# Side-chain changes in a minibinder against a leucine-binding protein domain

The target was a leucine-binding protein domain-containing protein from Alphaproteobacteria, possibly represented here by a single domain. Its site was mostly helical, with aliphatic and aromatic side chains flanked by charged residues and loops.

Target sequence: MTGWYWARNEDTRAFSQRFFKLHGAMPTEPQAAVYSGVLHYLKSVAAADTDATDAVLDKMRATPVDDFYAKGAKIREDGKLVHDFYLVQVKDPSEVKAAWEYYNIVKTVPGEEAFSPLAESECPLVKK

Starting binder, 75 residues in four helices: SFFFFFFRAFPSSVNRSTARRLASFKPALESGDSEIADKLFSAAYDFGDRADDDGDDLDALARFFRRFVRAVLRR

Predicted structure:
Amino acid sequence: MTGWYWARNEDTRAFSQRFFKLHGAMPTEPQAAVYSGVLHYLKSVAAADTDATDAVLDKMRATPVDDFYAKGAKIREDGKLVHDFYLVQVKDPSEVKAAWEYYNIVKTVPGEEAFSPLAESECPLVKK
Amino acid sequence: SFFFFFFRAFPSSVNRSTARRLASFKPALESGDSEIADKLFSAAYDFGDRADDDGDDLDALARFFRRFVRAVLRR
């Protein structure tokens, strides 16, 4: 089960093709995630009209992430981005029509099911 | 999974000019077809290439974020 597959939809493909032009490989999950994270930060600076750390972080937590990486995903009190995950299956060789397109998505697991409950978090930022 | 609270590692200047300059890069990053977007793609590539399971390395994420934001503000 994975949170990222470069070919999942049109938005992830468009992002990944731009990455591929520069580096000759499709982006991994951490690479896609840091791009989304910086974008969300800049959106939050714009919305808060300040670069004050706590104000920007509050805005980031209050504003859903809505981009190529995740749609309407919220940052939880423990700092995790709660987004959908995907059960993937390796394609039969006869199904592979292009390089890097090696998986079929078999099932989507909603984010509320894919992440451990917040009440079980050991993160010190979670108010009990 | 990726933790966003690591952006707390960036010390703010509390400067409206700086905030507005940072915000001005948003459209260029959203389009993905710009010099700033190419810089972020390259930084992201270098980040993922150096780290094992990058999603859980708090110090690496903080250093990545701080370096990138400082680089764009120098422009």

Binding was never measured, and all structures and outcomes below were computed. Each candidate was compared with its parent, the best design up to that point, and its changes were kept only if it was favored. Residues belong to the binder unless assigned to the target.

## The target's helical face and flanking loops

Candidate 1 carried L40W/L61Y. L40, in helix 3, had rested against target Y35 and V38, while L61, in helix 4, had grazed target V34. The calculation strongly disfavored the pair. No reliable binding mode emerged; the larger rings may have crowded this face, but their effects could not be separated.

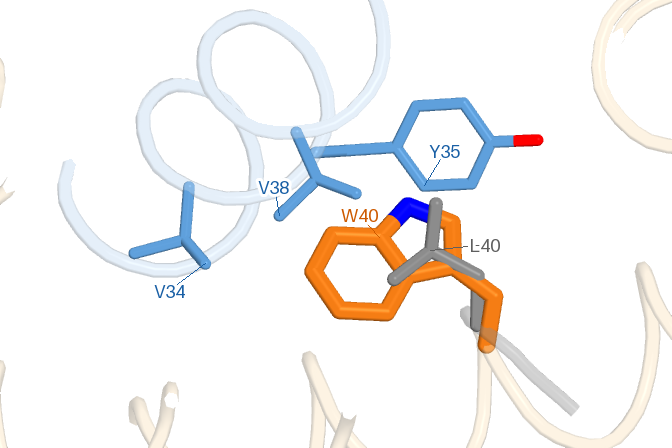
L40W beside target V34, Y35 and V38, with the old side chain gray, the new one orange and target residues blue. These views use one predicted model apiece and draw its polar contacts as dashes; some don't hold up in repeat predictions, and the text doesn't count them.

In candidate 2, R20N/L40M replaced a helix 2 arginine salt-bridged to target D49 and the same leucine. The predicted effect was negative. M40 still met target Y35 and V38, but N20 hardly reached target D49, making the lost charge pair a plausible cause.

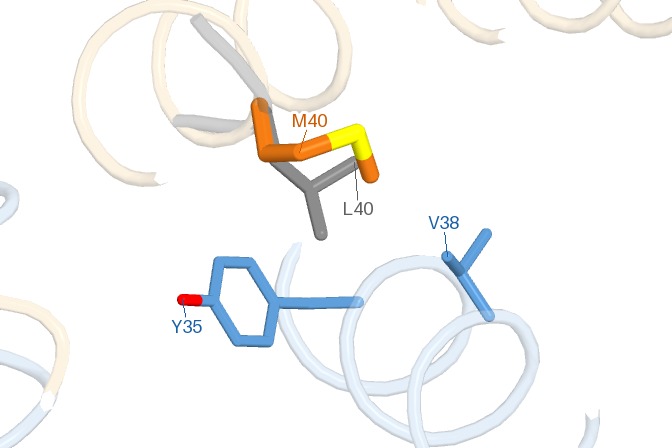
L40M with target Y35 and V38.

Candidate 3 introduced F5L/L29R. F5, in helix 1, had contacted target D78, G79 and L125; L29, in helix 2, had touched target L42 and made a backbone hydrogen bond to target Y35. This candidate was disfavored. L5 retained only target G79, and R29 found no stable partner, so reduced packing at either position may have been responsible.

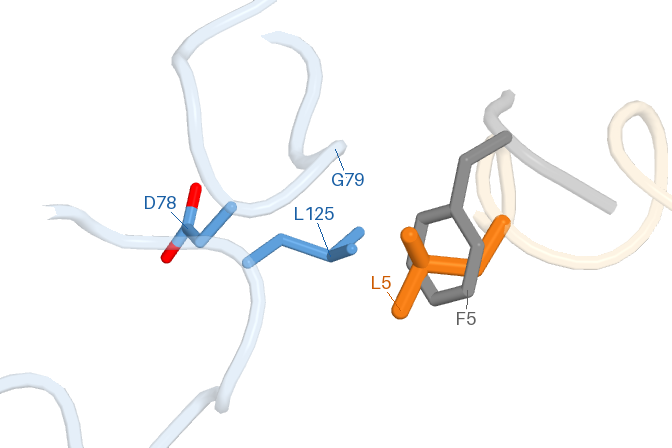
F5L near target D78, G79 and L125.

L40W/A44N/Y45I, candidate 4, altered helix 3. Besides the contacts of L40, A44 had touched target Q31, and Y45 had lain against target F19 and H23, its backbone hydrogen-bonded to target Q31. The calculation disfavored the combination. The binder shifted, bringing W40 to target L42 and I45 to target V38 and leaving N44 without a steady contact. The original side chains probably helped set the position of this helix.

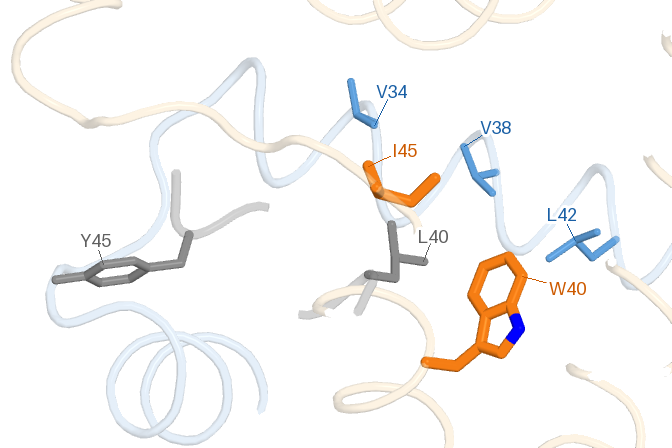
Y45I and L40W with target V34, V38 and L42, the parent superimposed on the candidate's pose.

Candidate 5 combined A23F/F65V, at a helix 2 position touching target A46 and a helix 4 position touching target Y41. Its predicted effect was negative. F23 stayed on target A46 and V65 met target V38, while E30 lost its packing against target L39 and K43. Either added bulk in helix 2 or the missing ring in helix 4 could have disturbed the fit.

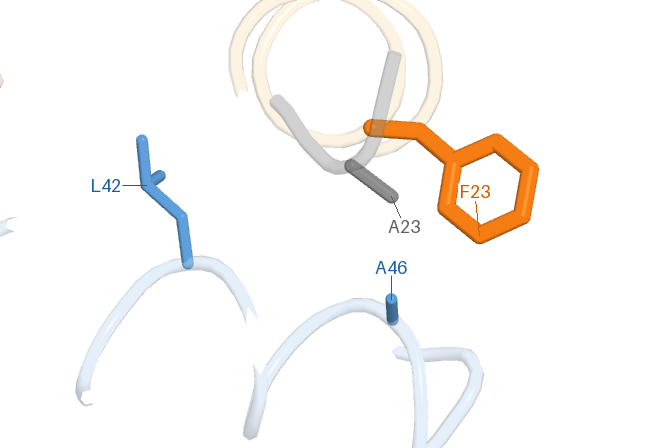
A23F beside target L42 and A46.

In candidate 6, S31E/G32P changed the end of helix 2 and the following loop, where both residues had brushed target R18 and G32 also target Y35. The pair was disfavored. E31 formed no salt bridge with target R18, and although D33 gained one with target K21, E30 no longer packed against target K43. Proline may have restricted a turn better served by flexible glycine.

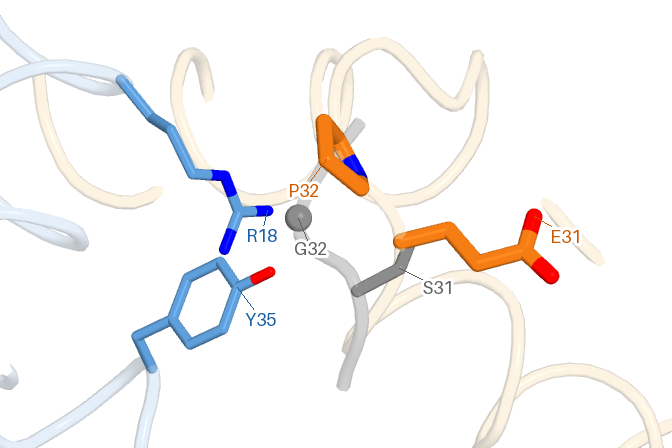
G32P and S31E near target R18 and Y35.

Candidate 7, R16I/Y45P, replaced a helix 2 arginine in marginal contact with target D49 and the tyrosine lying against target F19 and H23. The predicted effect was strongly negative, and the binder could not be placed with confidence. Proline lacks both an aromatic ring and the amide hydrogen used in a helix, so Y45P was the likelier cause, though it was not tested alone.

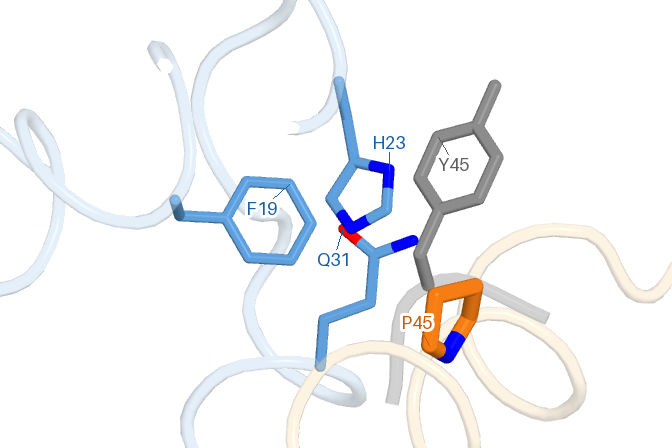
Y45P with target F19, H23 and Q31, the candidate superimposed on the parent's pose.

Candidate 8 carried A19M/L29K/E30S in helix 2. A19 had adjoined target T50 and D51, L29 had contacted target Y35 and L42, and E30 had touched target L39 and formed a salt bridge with target K43. The calculation strongly disfavored this set and gave no dependable pose. Crowding at position 19 may have contributed, as may adding a lysine and removing an acid near target K43.

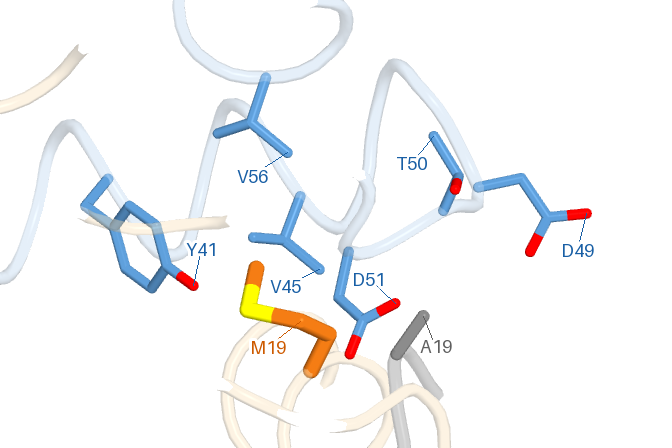
A19M among target Y41, V45, D49, T50, D51 and V56, the candidate superimposed on the parent's pose.

## Around target Y35 and K43

Candidate 9 introduced F6L/P11K/F41Y. In helix 1, F6 had lacked a stable contact and P11 had just reached target T53. F41, in helix 3, had sat among target F15, R18, F19, L22 and Y35, with a backbone hydrogen bond to target H23. The calculation favored this candidate, which became the parent. L6 now met target G37 and K11 lay against target T53, while binder Y41 kept the ring's neighbors but not the hydrogen bond. Helix 1 may have been better seated, although no single change could be credited.

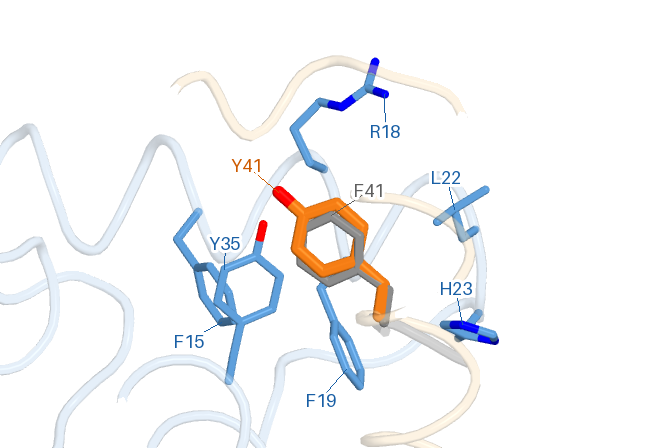
F41Y among target F15, R18, F19, L22, H23 and Y35.

In candidate 10, K26L/A44V replaced a helix 2 lysine lying against target K43 and the alanine touching target Q31. The predicted effect was positive, and both changes were carried forward. L26 contacted target L42 and K43, V44 contacted target Q31 and Y35, and K11 gained a salt bridge with target D54. Wider nonpolar contact and removal of a positive charge beside target K43 were both plausible reasons.

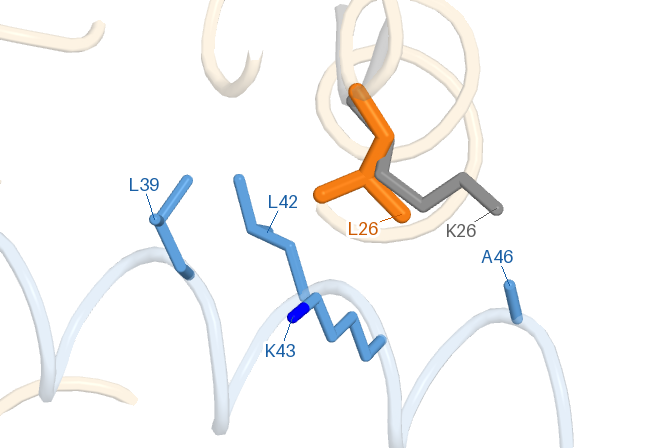
K26L with target L39, L42, K43 and A46.

L29A/E30R, candidate 11, altered the leucine whose backbone bonded to target Y35 and the glutamate paired with target K43. It was disfavored relative to the new parent. A29 preserved the hydrogen bond, but R30 put a positive charge next to target K43, probably turning attraction into repulsion.

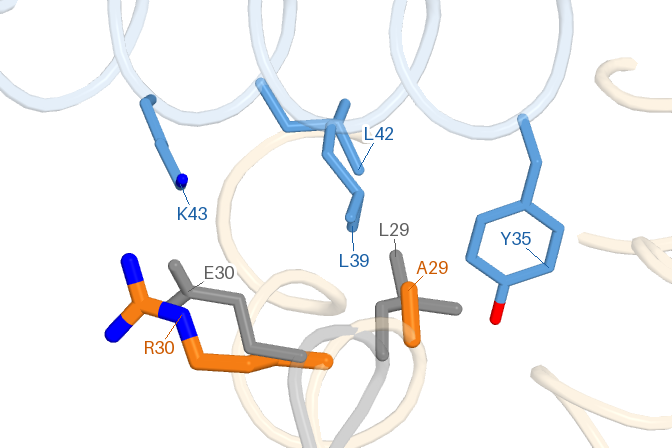
L29A and E30R with target Y35, L39, L42 and K43.

## Around target D51 and M60

Candidate 12 combined R16K/L61Y/F64A. R16 had hydrogen-bonded to the backbone of target T50; in helix 4, L61 had skimmed target V34, and F64 had covered target V34 and V38. The predicted effect was negative. K16 touched target D51 and made a backbone hydrogen bond to it, but neither Y61 nor A64 held a contact. Removing the ring from the two valines may have outweighed any gain.

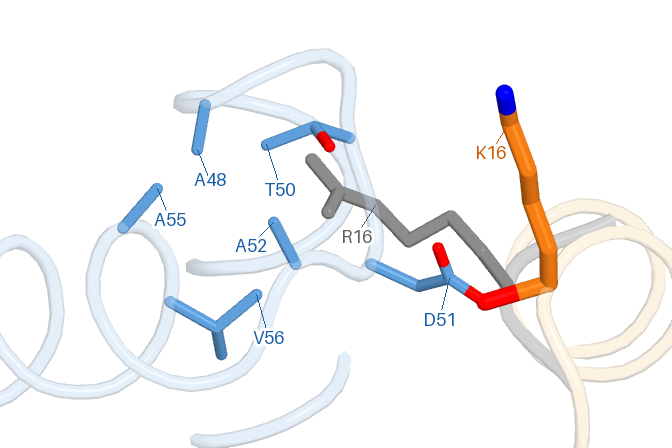
R16K near target A48, T50, D51, A52, A55 and V56.

Candidate 13 carried F10L/R16P. F10, in helix 1, had leaned on target V38 and Y41, and R16 had bonded to target T50. Favored by the calculation, this candidate became the parent. L10 lay among target Y41, L57 and M60, and P16 rested against target D51. Leucine may have fitted that hydrophobic patch better, and proline is often tolerated at the start of a helix, as here; neither change was isolated.

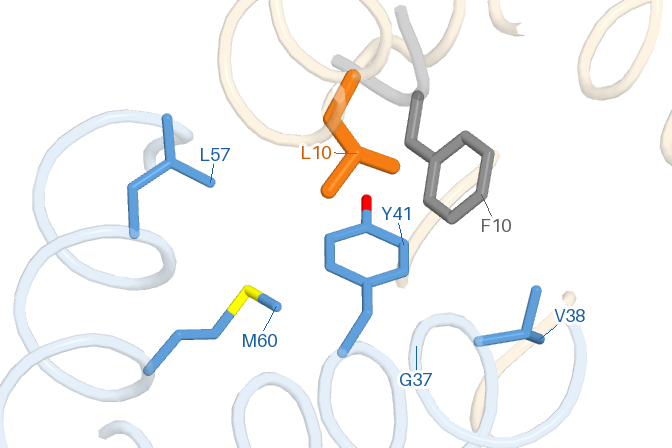
F10L with target G37, V38, Y41, L57 and M60.

In candidate 14, F2A/L6Q changed two helix 1 residues, of which F2 had covered target A33 and V34 and L6 had met target G37. The calculation disfavored the pair. A2 only brushed target G79, Q6 had no lasting contact, and F7 lost target L57 and R61. A small residue and a polar one were probably poor matches for this nonpolar surface.

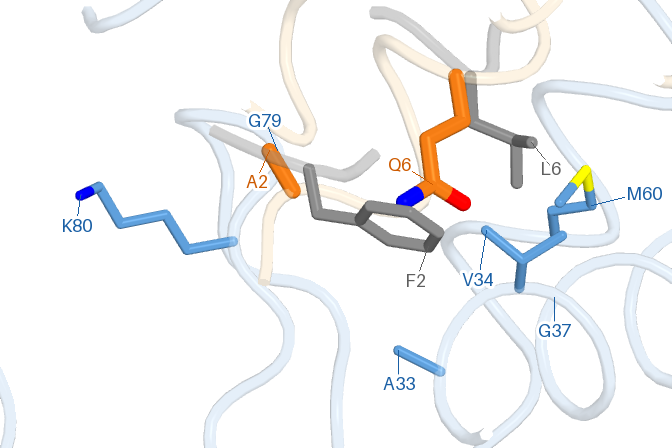
F2A and L6Q with target A33, V34, G37, M60, G79 and K80.

## Near target R18 and V45

Candidate 15 introduced G32P/A37S. The backbone of G32 had hydrogen-bonded to target R18, and A37, in helix 3, had lightly touched target Y35. The predicted effect was negative. P32 kept the bond and S37 added another to target R18, while L10 lost target L57. The local contacts did not explain the result, though both candidates containing G32P were disfavored, consistent with strain in the loop.

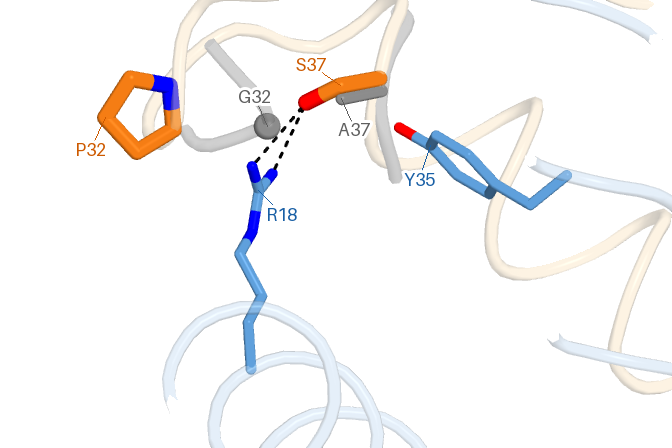
G32P and A37S beside target R18 and Y35.

Candidate 16, A19I/A51V, enlarged an alanine set against target V45 and a loop alanine with no steady partner. It was strongly disfavored. I19 contacted target Y41 and V45, and V51 grazed target P30, while helix 1 exchanged several contacts, including the loss of that between L10 and target L57. As with A19M, bulk at position 19 may have disturbed the packing, but neither change was made alone.

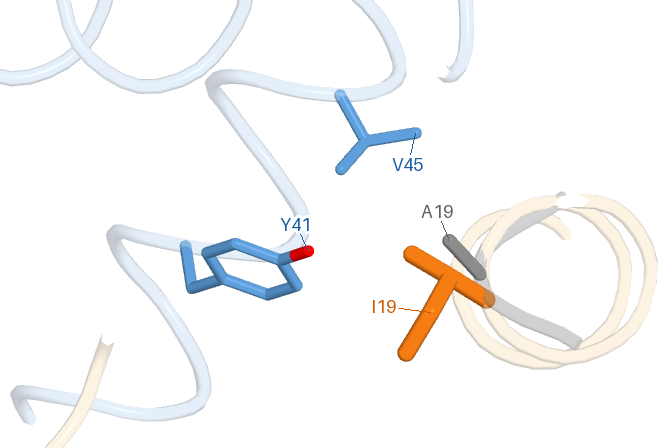
A19I with target Y41 and V45.

## The whole interface

Candidate 13 was the best design overall, carrying F6L/F10L/P11K/R16P/K26L/F41Y/A44V. The calculation strongly favored it over the starting binder and predicted its interface with confidence.

Final sequence: SFFFFLFRALKSSVNPSTARRLASFLPALESGDSEIADKLYSAVYDFGDRADDDGDDLDALARFFRRFVRAVLRR

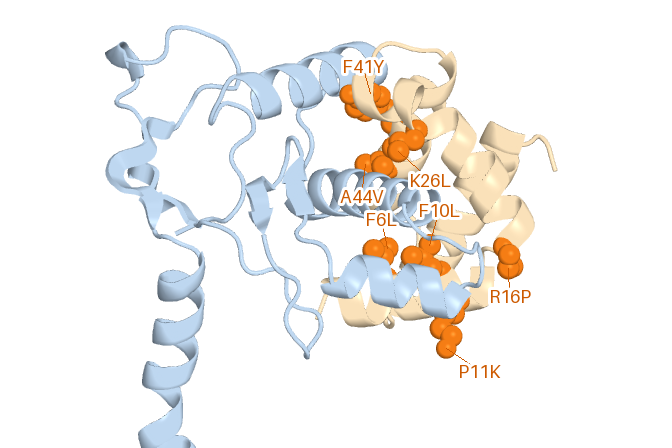
The final complex, with the target pale blue, the binder pale orange and side chains that differ from the start as orange spheres.

The predictions favored broad hydrophobic coverage of the target's helices. In helix 1, F2 and L6 covered target A33, V34 and G37, while F3, F7 and L10 gathered around target M60. In helix 3, aromatic rings at positions 41 and 45 met the patch around target F19, and aliphatic L40 and V44 adjoined target Y35. L26 contacted target L42, and the helix 4 phenylalanines F64, F65 and F68 met target V38. Complementary charges bordered this core, with K11, R20 and E30 paired to target D54, D51 and K43, respectively.

Because changes were always made in groups, advice on single positions remains an inference. The predictions favored keeping position 19 small and position 32 a glycine. They argued against tryptophan at 40, replacing L29 or Y45, positive charge beside target K43, and small or polar residues in place of F2, L6 or F64.